The target is a DUF6325 family protein from Gordonia liuliyuniae.

Target sequence: MGFESLAGAGGLGPVEINVIMLGASRVSTVVFHALAEQLDAGVIRLLDAVVVTKAESGSVLVDEVDRTEFALAGTALAAPGLIGDDDVTDLLEHVPAGQAAAIVAFELVWARNLAAALNEDGSSVVAVERIPAHVVNAVAEMAAAE

Starting antibody Fv (heavy chain H: and light chain L:, each numbered sequentially; unprefixed residues are the target's): VH: QVQLQESGPGLVKPSETLSLTCTVSGGSISESDVDWGWIRQPPGKGLEWIGSIFDLKYPFYNPSLKSRVTISVDTSKNQFSLKMNSMTAADTAVYYCARIRLYVDPDYPGTNNDYFDYWGQGTLVTVSS VL: QSALTQPPSVSGAPGQRVAISCTGSSALFSPGKKVHWYQQLPRTAPKLLIYGNDKRPSGVPDRFSGSQSGTSASLVITGLQPEDEADYFCQSTVEFFPVSVFGTGTKVTVL

Computed backbone of the complex, before any changes:
């Protein structure tokens, strides 16, 4: 990770990095629309993003989305370069033929005030765990059926 | 043959809301692998994309217009609509609805290459007191 | 300002060849991106002319051709005819959030 891209930033909330396996471009419209809504609401802030594709033939064609392209869509990357070349190389090994994948780094703006309060108090978060939504919902459905 | 037809008022007062409807005939608005969009053209000027709606329910808008624009679909009437708030004289234009197709290059499967294969005839909207 | 720039006008005599360029940032011309072209005859709606850089829809004469190289795309009209007098627009799509961008437009005049 290119953490030097955060140099001089202050008052940041927690940062989350998602690796998203994408299908064909049209299938991913649902995901990107959901992401755009959260950006518009100010709930998250986009720091960096990279998209990688692999041809249906199985040939590896690294087609990174140019980071300046986000400006054309009205979206600014707040920390371009945070996602490094090694991160992209590692992702390519996991991309199936005929599919795309993305690494998306965003700040959890909703948690910014909590992070500031913890810092002011001299408190800290020492552990974080994220349980995927599909796991949580599967467990909830099983509990309701009992 | 799919055909598109815009309808709505030709005159809108400043600060009011424009509402336009596009009626699709000769095919279904719910046809798979197509999407729907709005484009405008001020008199004597170029084309400006307003927005598109994907899978009948996921809109994306031109960043410069985004705060004022809503695109929606009514499948029961085979129609989709444009709503644009806070109209000004700068919004005077011919408004077109269009059908969207995706060009797929198998060497680059993650790439958006949308194009507008059928257009309505256009409707002039004038913003004036 | 549009991110895709075209010359404001080009002209040619009947039978001649004219070319219309469409240029922009490298972000709009990466290897997977395609350029589409539209013809707008006077006082009519635009009509799809070329899609996917070089594909012609049914009914478009083969004297219209398109290509892409580097940070530039080109529409070529050979055997220029009086009915080709129109405005021509290129178009591309931004990938991550599917935002469409039209070129500035070119008026073709037949002398």
């Amino acid at each position: 990770m290119g953490f030097e891209s955060l140099a001089g930033a202050g008052g940041l909330g927690p940062v989350e990095i998602n690796v998203i396996m994408l299908g064909a471009s049209r299938v991913s419209t649902v995901v990107f629309h959901a992401l755009a809504e959260q950006l518009d609401a100010g709930v998250i802030r986009l720091l960096d993003a990279v998209v990688v594709t692999k041809a249906e033939s199985g040939s590896v064609l690294v087609d990174e989305v140019d980071r300046t392209e986000f400006a054309l869509a009205g979206t600014a990357l707040a920390a371009p370069g945070l996602i490094g070349d090694d991160d992209v190389t590692d992702l390519l090994e996991h991309v199936p033929a005929g599919q795309a994948a993305a690494i998306v780094a965003f700040e959890l703006v909703w948690a910014r005030n909590l992070a500031a309060a913890l810092n002011e108090d001299g408190s800290s978060v020492v552990a974080v765990e994220r349980i995927p939504a599909h796991v949580v919902n599967a467990v909830a459905e099983m509990a309701a059926a009992e | 043959q799919v055909q598109l037809q815009e309808s709505g008022p030709g005159l809108v007062k400043p600060s009011e809301t424009l509402s336009l409807t596009c009626t699709v005939s000769g095919g279904s608005i719910s046809e798979s692998d197509v999407d729907w969009g709005w484009i405008r053209q001020p008199p004597g000027k170029g084309l400006e994309w307003i927005g598109s709606i994907f899978d009948l329910k996921y809109p994306f808008y031109n960043p410069s217009l985004k705060s004022r624009v809503t695109i929606s679909v009514d499948t029961s009437k085979n129609q989709f609509s444009l709503k644009m708030n806070s109209m000004t004289a700068a919004d005077t234009a011919v408004y077109y609805c269009a059908r969207i197709r995706l060009y797929v290059d198998p060497d680059y499967p993650g790439t958006n290459n949308d194009y507008f294969d059928y257009w309505g005839q256009g409707t002039l909207v004038t913003v004036s007191s | 300002q549009s991110a895709l720039t075209q010359p404001p006008s080009v002209s040619g005599a009947p039978g001649q060849r004219v070319a219309i360029s469409c240029t922009g940032s490298s972000a709009l011309f990466s290897p997977g991106k395609k350029v589409h072209w539209y013809q707008q005859l006077p006082r009519t709606a635009p009509k799809l002319l070329i899609y996917g850089n070089d594909k012609r829809p049914s009914g478009v004469p083969d004297r219209f051709s398109g290509s892409q190289s580097g940070t530039s795309a080109s529409l070529v009209i050979t055997g220029l005819q009086p009915e080709d007098e129109a405005d021509y627009f290129c178009q591309s799509t931004v990938e991550f959030f599917p935002v469409s961008v039209f070129g500035t437009g070119t008026k073709v005049t037949v002398l």

Nothing here has been tested at the bench: all structures and effects on binding are a model's predictions.

Does L:Ser30Arg + L:Glu95Asn bring about stronger binding than the starting design? No; predicted binding is about the same. In CDR-L1, L:Ser30 only grazes Asp63, while arginine rests against Val65. In CDR-L3, L:Glu95 sits near the like charges of Asp63 and Glu69, and asparagine removes that repulsion while keeping the backbone hydrogen bond to Glu69. However, L:Lys33 loses its salt bridge to Glu69 and H:Tyr108 leaves Leu61, so gains and losses may cancel.

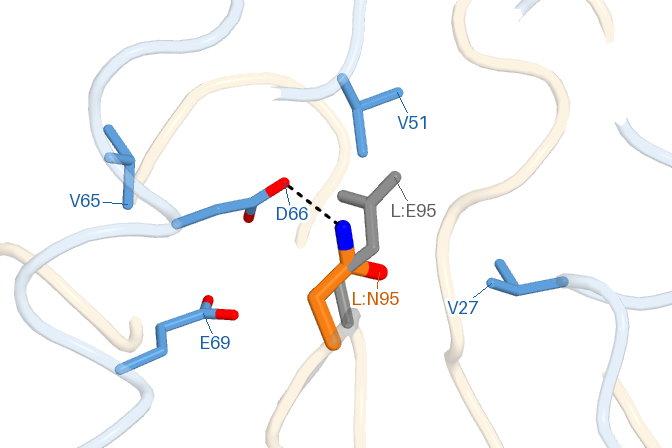
L:Glu95Asn near Val51, Val65 and Glu69, with the old side chain gray, the new one orange and target residues blue. The close-ups each come from a single predicted structure, whose polar contacts are dashed; the text follows the consensus of the predictions, so the two can differ.

How does H:Tyr108His + H:Thr111Ile compare with the parent sequence, the best design so far? It probably matches it. In CDR-H3, H:Tyr108 lies against Leu61 and Asp63, and the smaller histidine keeps only Leu61. Position H:111 stays marginal, brushing Ser25 as threonine and Thr53 as isoleucine, so its added hydrophobic bulk seems to find little use.

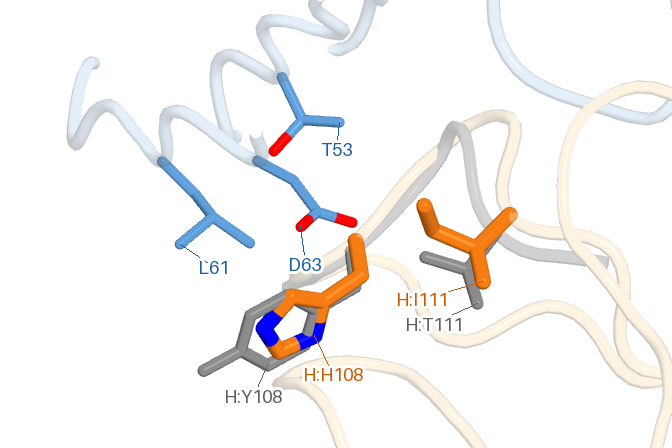
H:Tyr108His + H:Thr111Ile with Thr53, Leu61 and Asp63.

Does L:Glu95Leu sacrifice binding strength? No, predicted strength is preserved. Leucine removes the acid, retains the backbone bond to Glu69 and meets Val51 on a target strand. Hydrogen bonds also appear from H:Asp55 to Thr29 and from L:Ser30 to Asp63. The contacts look favorable and do not explain the lack of improvement.

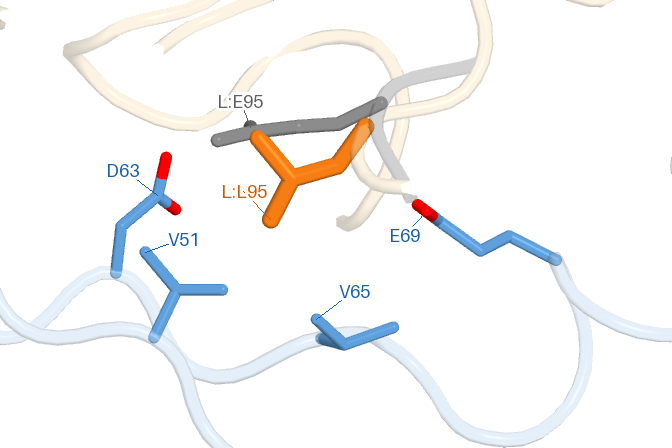
L:Glu95Leu among Val51, Asp63, Val65 and Glu69.

If L:Glu95Gln were made, would binding suffer? No, it is predicted to improve. Glutamine has glutamate's length without its charge. It keeps the backbone bond to Glu69 and settles against Val27 and Val65 in the target's loops. L:Phe96 adds its own backbone bond to Glu69 and H:Asp55 bonds to Thr29, although H:Tyr108 leaves Leu61.

Since neither asparagine nor leucine brought a gain, neutrality alone seems insufficient. A longer side chain with a polar tip may better suit this boundary between valines and acids. This candidate becomes the parent sequence.

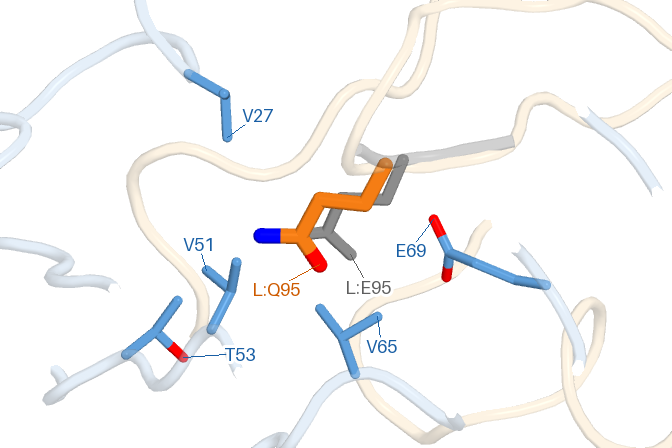
L:Glu95Gln with Val27, Val51, Val65 and Glu69.

Would H:Pro59Leu + H:Asp114Gln + L:Val99Arg hurt the binder's grip? Yes, predicted binding is far weaker, and the model cannot place the antibody with confidence. In the parent sequence, H:Pro59 of CDR-H2 lies against His33 and bonds to it through the backbone, H:Asp114 of CDR-H3 forms a salt bridge with Arg26, and L:Val99 of CDR-L3 touches Ala73. Losing a rigid proline, losing a charge pair or crowding a small hydrophobic contact with arginine could each contribute.

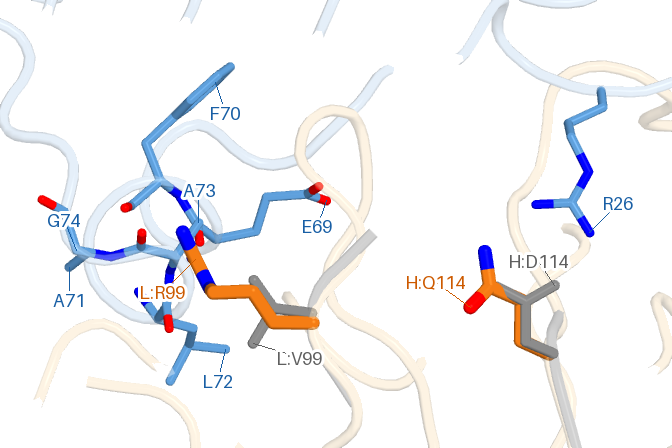
L:Val99Arg and H:Asp114Gln laid onto the earlier design's pose, near Arg26, Leu72, Ala73 and Gly74.

In which direction does H:Tyr58Glu + H:Pro59Lys + H:Tyr108Phe shift affinity? Downward; it likely drops. H:Tyr58 covers Val30 and His33 on a target helix. Glutamate keeps both, reaches Thr29 and hydrogen-bonds to His33, but the neighboring lysine barely reaches His33, losing the proline's packing and backbone bond. Phenylalanine at H:108 trades Asp63 for Leu61, which H:Asp107 releases. Both candidates that replace H:Pro59 fare badly, which suggests it matters, though neither isolates it.

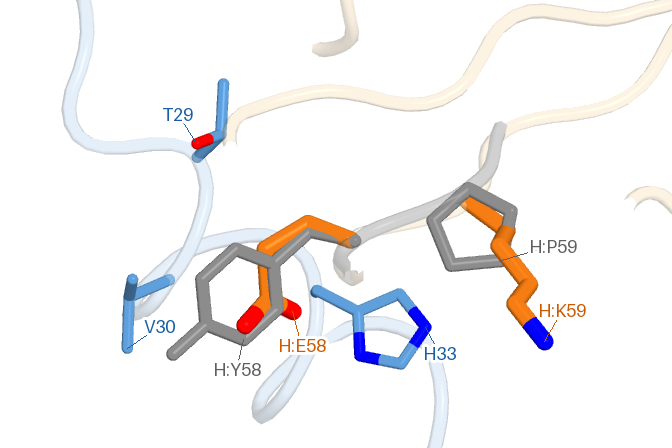
H:Tyr58Glu + H:Pro59Lys beside Thr29, Val30 and His33.

Does H:Pro106Asp + H:Pro109Tyr + L:Val94Phe strengthen binding? No, it is predicted to weaken. H:Pro106 makes a backbone-to-backbone bond with Glu56, whereas aspartate finds no lasting contact. Tyrosine at H:109 exchanges Lys54, Gly98 and Gln99 for Ala24, and H:Asp107 and H:Tyr108 lose contacts too. In CDR-L3, phenylalanine at L:94 adds Ala73 to the valine's Glu69 and Leu72, but L:Leu28 leaves Leu72. The prolines may hold CDR-H3 in shape, although the light-chain swap could share the blame.

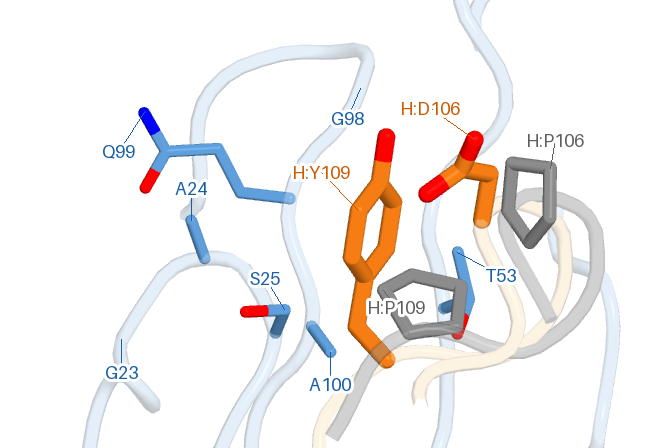
H:Pro109Tyr and H:Pro106Asp with Ala24, Thr53, Gly98 and Gln99.

How does H:Asp55Arg + H:Asp114Gly compare with the parent sequence? It probably performs about as well. In CDR-H2, arginine gives up the aspartate's hydrogen bond to Thr29 and leans on Val30. Glycine loses the salt bridge to Arg26. Contacts with Leu61 and Asp63 also go, while new light-chain packing on Thr68 and Phe70 may compensate. The H:Asp114 salt bridge thus looks dispensable, at least in this pairing.

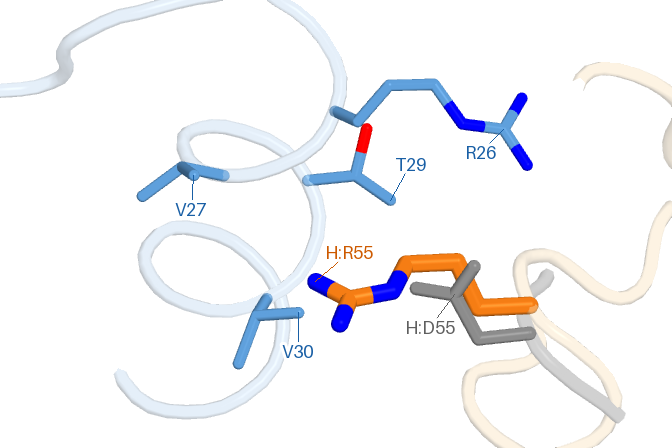
H:Asp55Arg near Arg26, Thr29 and Val30.

Does H:Asp55Glu + L:Val94Thr + L:Pro98Phe sacrifice binding strength? No, predicted strength improves. Glutamate keeps the bond to Thr29, and threonine keeps the valine's contacts with Glu69 and Leu72. The clearest difference is in CDR-L3: L:Pro98 has no lasting target contact, whereas phenylalanine reaches Val27, Thr29 and Phe32. That added hydrophobic packing plausibly outweighs the loss of H:Pro59's backbone bond to His33 and of some other packing, though the swaps are not separated here. All three enter the parent sequence.

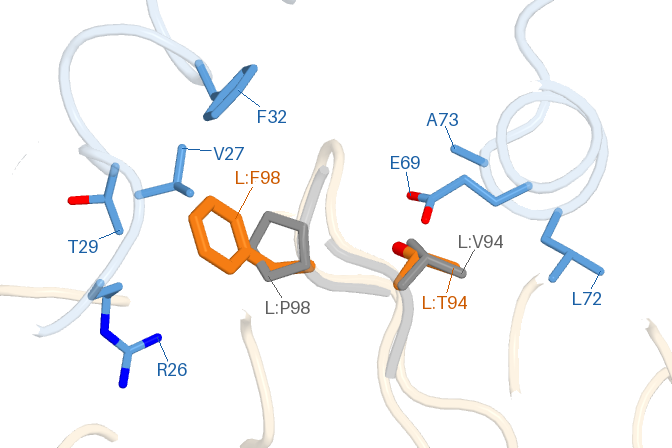
L:Val94Thr and L:Pro98Phe with Val27, Thr29, Phe32, Glu69 and Leu72.

If H:Phe60Leu were made, would binding suffer? Yes, it is expected to. H:Phe60 in CDR-H2 spans Phe32 and His33 on the target helix. Leucine holds only Phe32, and H:Phe54 also loses touch with Arg26. Hydrophobicity alone appears insufficient here, and a broad, flat ring probably covers the two target rings better.

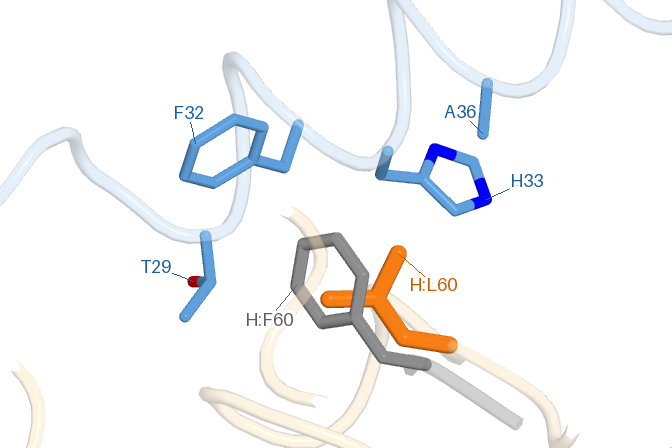
H:Phe60Leu against Phe32 and His33.

Would H:Glu55Asp hurt the binder's grip? No, predicted binding holds steady. Either acid hydrogen-bonds to Thr29, so side-chain length seems to matter little. Because this swap restores the original residue, it suggests that the earlier gain came from L:Val94Thr, L:Pro98Phe or both. The parent sequence keeps glutamate.

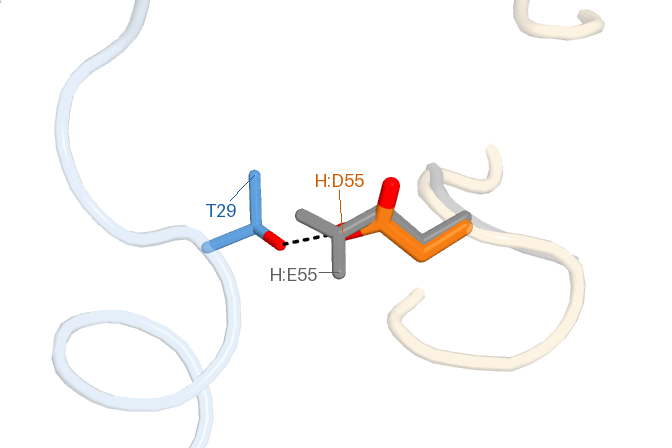
H:Glu55Asp beside Thr29.

In which direction does H:Leu102Ile + L:Ser26Arg shift affinity? Neither; it is likely unchanged. In CDR-H3, H:Leu102 touches Ser25 and Arg26, and isoleucine keeps only Arg26. In CDR-L1, arginine turns the serine's hydrogen bond with Asp66 into a salt bridge. Meanwhile L:Phe97 loses Leu39 and L:Phe98 loses Phe32, which may offset any benefit from the new charge pair.

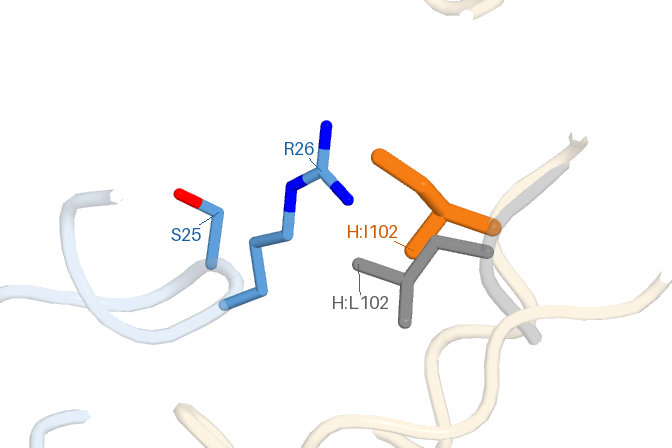
H:Leu102Ile next to Ser25 and Arg26.

Does H:Leu102Gln + L:Phe29Ile bring about stronger binding? Yes, according to the prediction. Glutamine drops the leucine's Ser25 contact but stays against Arg26, and H:Asn112 now both touches and hydrogen-bonds to that arginine. H:Phe60 regains Thr29, while H:Phe54, L:Ala3 and L:Phe98 lose some packing. A more polar setting may suit the charged Arg26. Position L:29 in CDR-L1 makes no lasting target contact with either residue, but it could act through loop shape, so the credit stays with the pair. Both join the parent sequence.

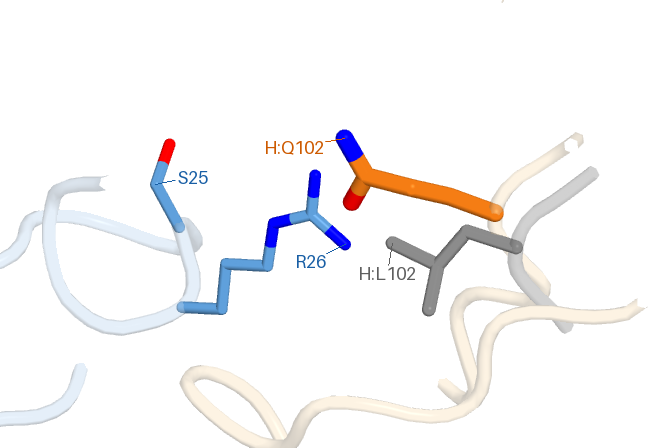
H:Leu102Gln next to Ser25 and Arg26.

How does L:Phe96Tyr compare with the parent sequence? It probably underperforms by a wide margin. L:Phe96 in CDR-L3 nestles among Val27, Phe32, Ala49, Val50, Val51, Val65 and Phe70. Tyrosine retains Val27, Phe32 and the backbone bond to Glu69, which it now also leans on, but loses the rest of the pocket. H:Asp35's salt bridge to Arg26 goes too, and new contacts elsewhere do not make up the difference. The added hydroxyl likely lacks both room and a polar partner in this hydrophobic cavity.

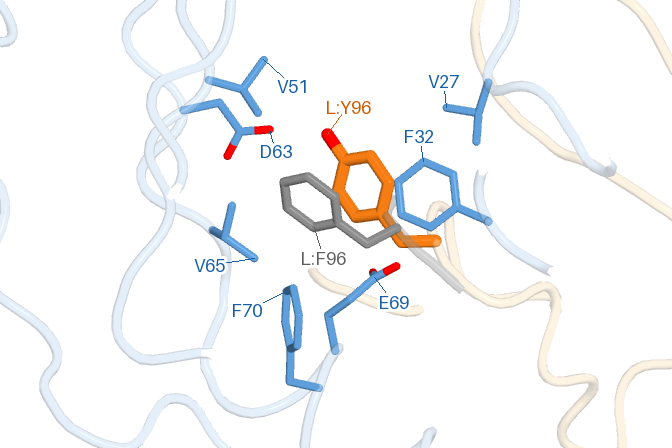
L:Phe96Tyr among Val27, Phe32, Val51, Val65 and Phe70.

The best design overall carries H:Asp55Glu + H:Leu102Gln + L:Phe29Ile + L:Val94Thr + L:Glu95Gln + L:Pro98Phe. It is predicted to bind far better than the starting design, with a confidently modelled interface.

Final sequence: VH: QVQLQESGPGLVKPSETLSLTCTVSGGSISESDVDWGWIRQPPGKGLEWIGSIFELKYPFYNPSLKSRVTISVDTSKNQFSLKMNSMTAADTAVYYCARIRQYVDPDYPGTNNDYFDYWGQGTLVTVSS VL: QSALTQPPSVSGAPGQRVAISCTGSSALISPGKKVHWYQQLPRTAPKLLIYGNDKRPSGVPDRFSGSQSGTSASLVITGLQPEDEADYFCQSTTQFFFVSVFGTGTKVTVL

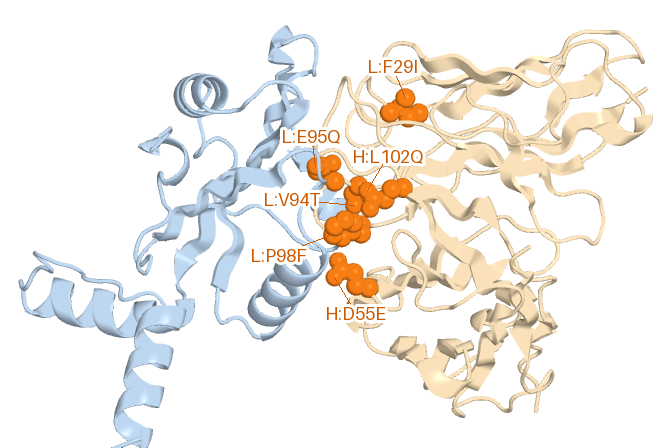
The whole final complex, with the target pale blue, the binder pale orange and side chains that differ from the start as orange spheres.

Against this target, the predictions favor a hydrophobic CDR-L3 core. Phenylalanine at L:96 fills the pocket, L:Phe97 covers Phe32, Ala36, Leu39, Phe70 and Ala73, and L:Phe98 appears to extend the packing toward Val27 and Thr29. Beside them, L:95 does best as glutamine, long and neutral near the target's acids. In CDR-H2, H:60 prefers an aromatic ring across Phe32 and His33, while H:55 accepts either acid. Arg26 appears well served by polar neighbors, including H:Asp35, H:Gln102 and H:Asn112.

The predictions argue most clearly against a hydroxyl on the L:96 ring and against shrinking H:60 to leucine. More tentatively, since these swaps came in groups, they favor keeping the prolines at H:59, H:106 and H:109 and avoiding a large charged side chain at L:99.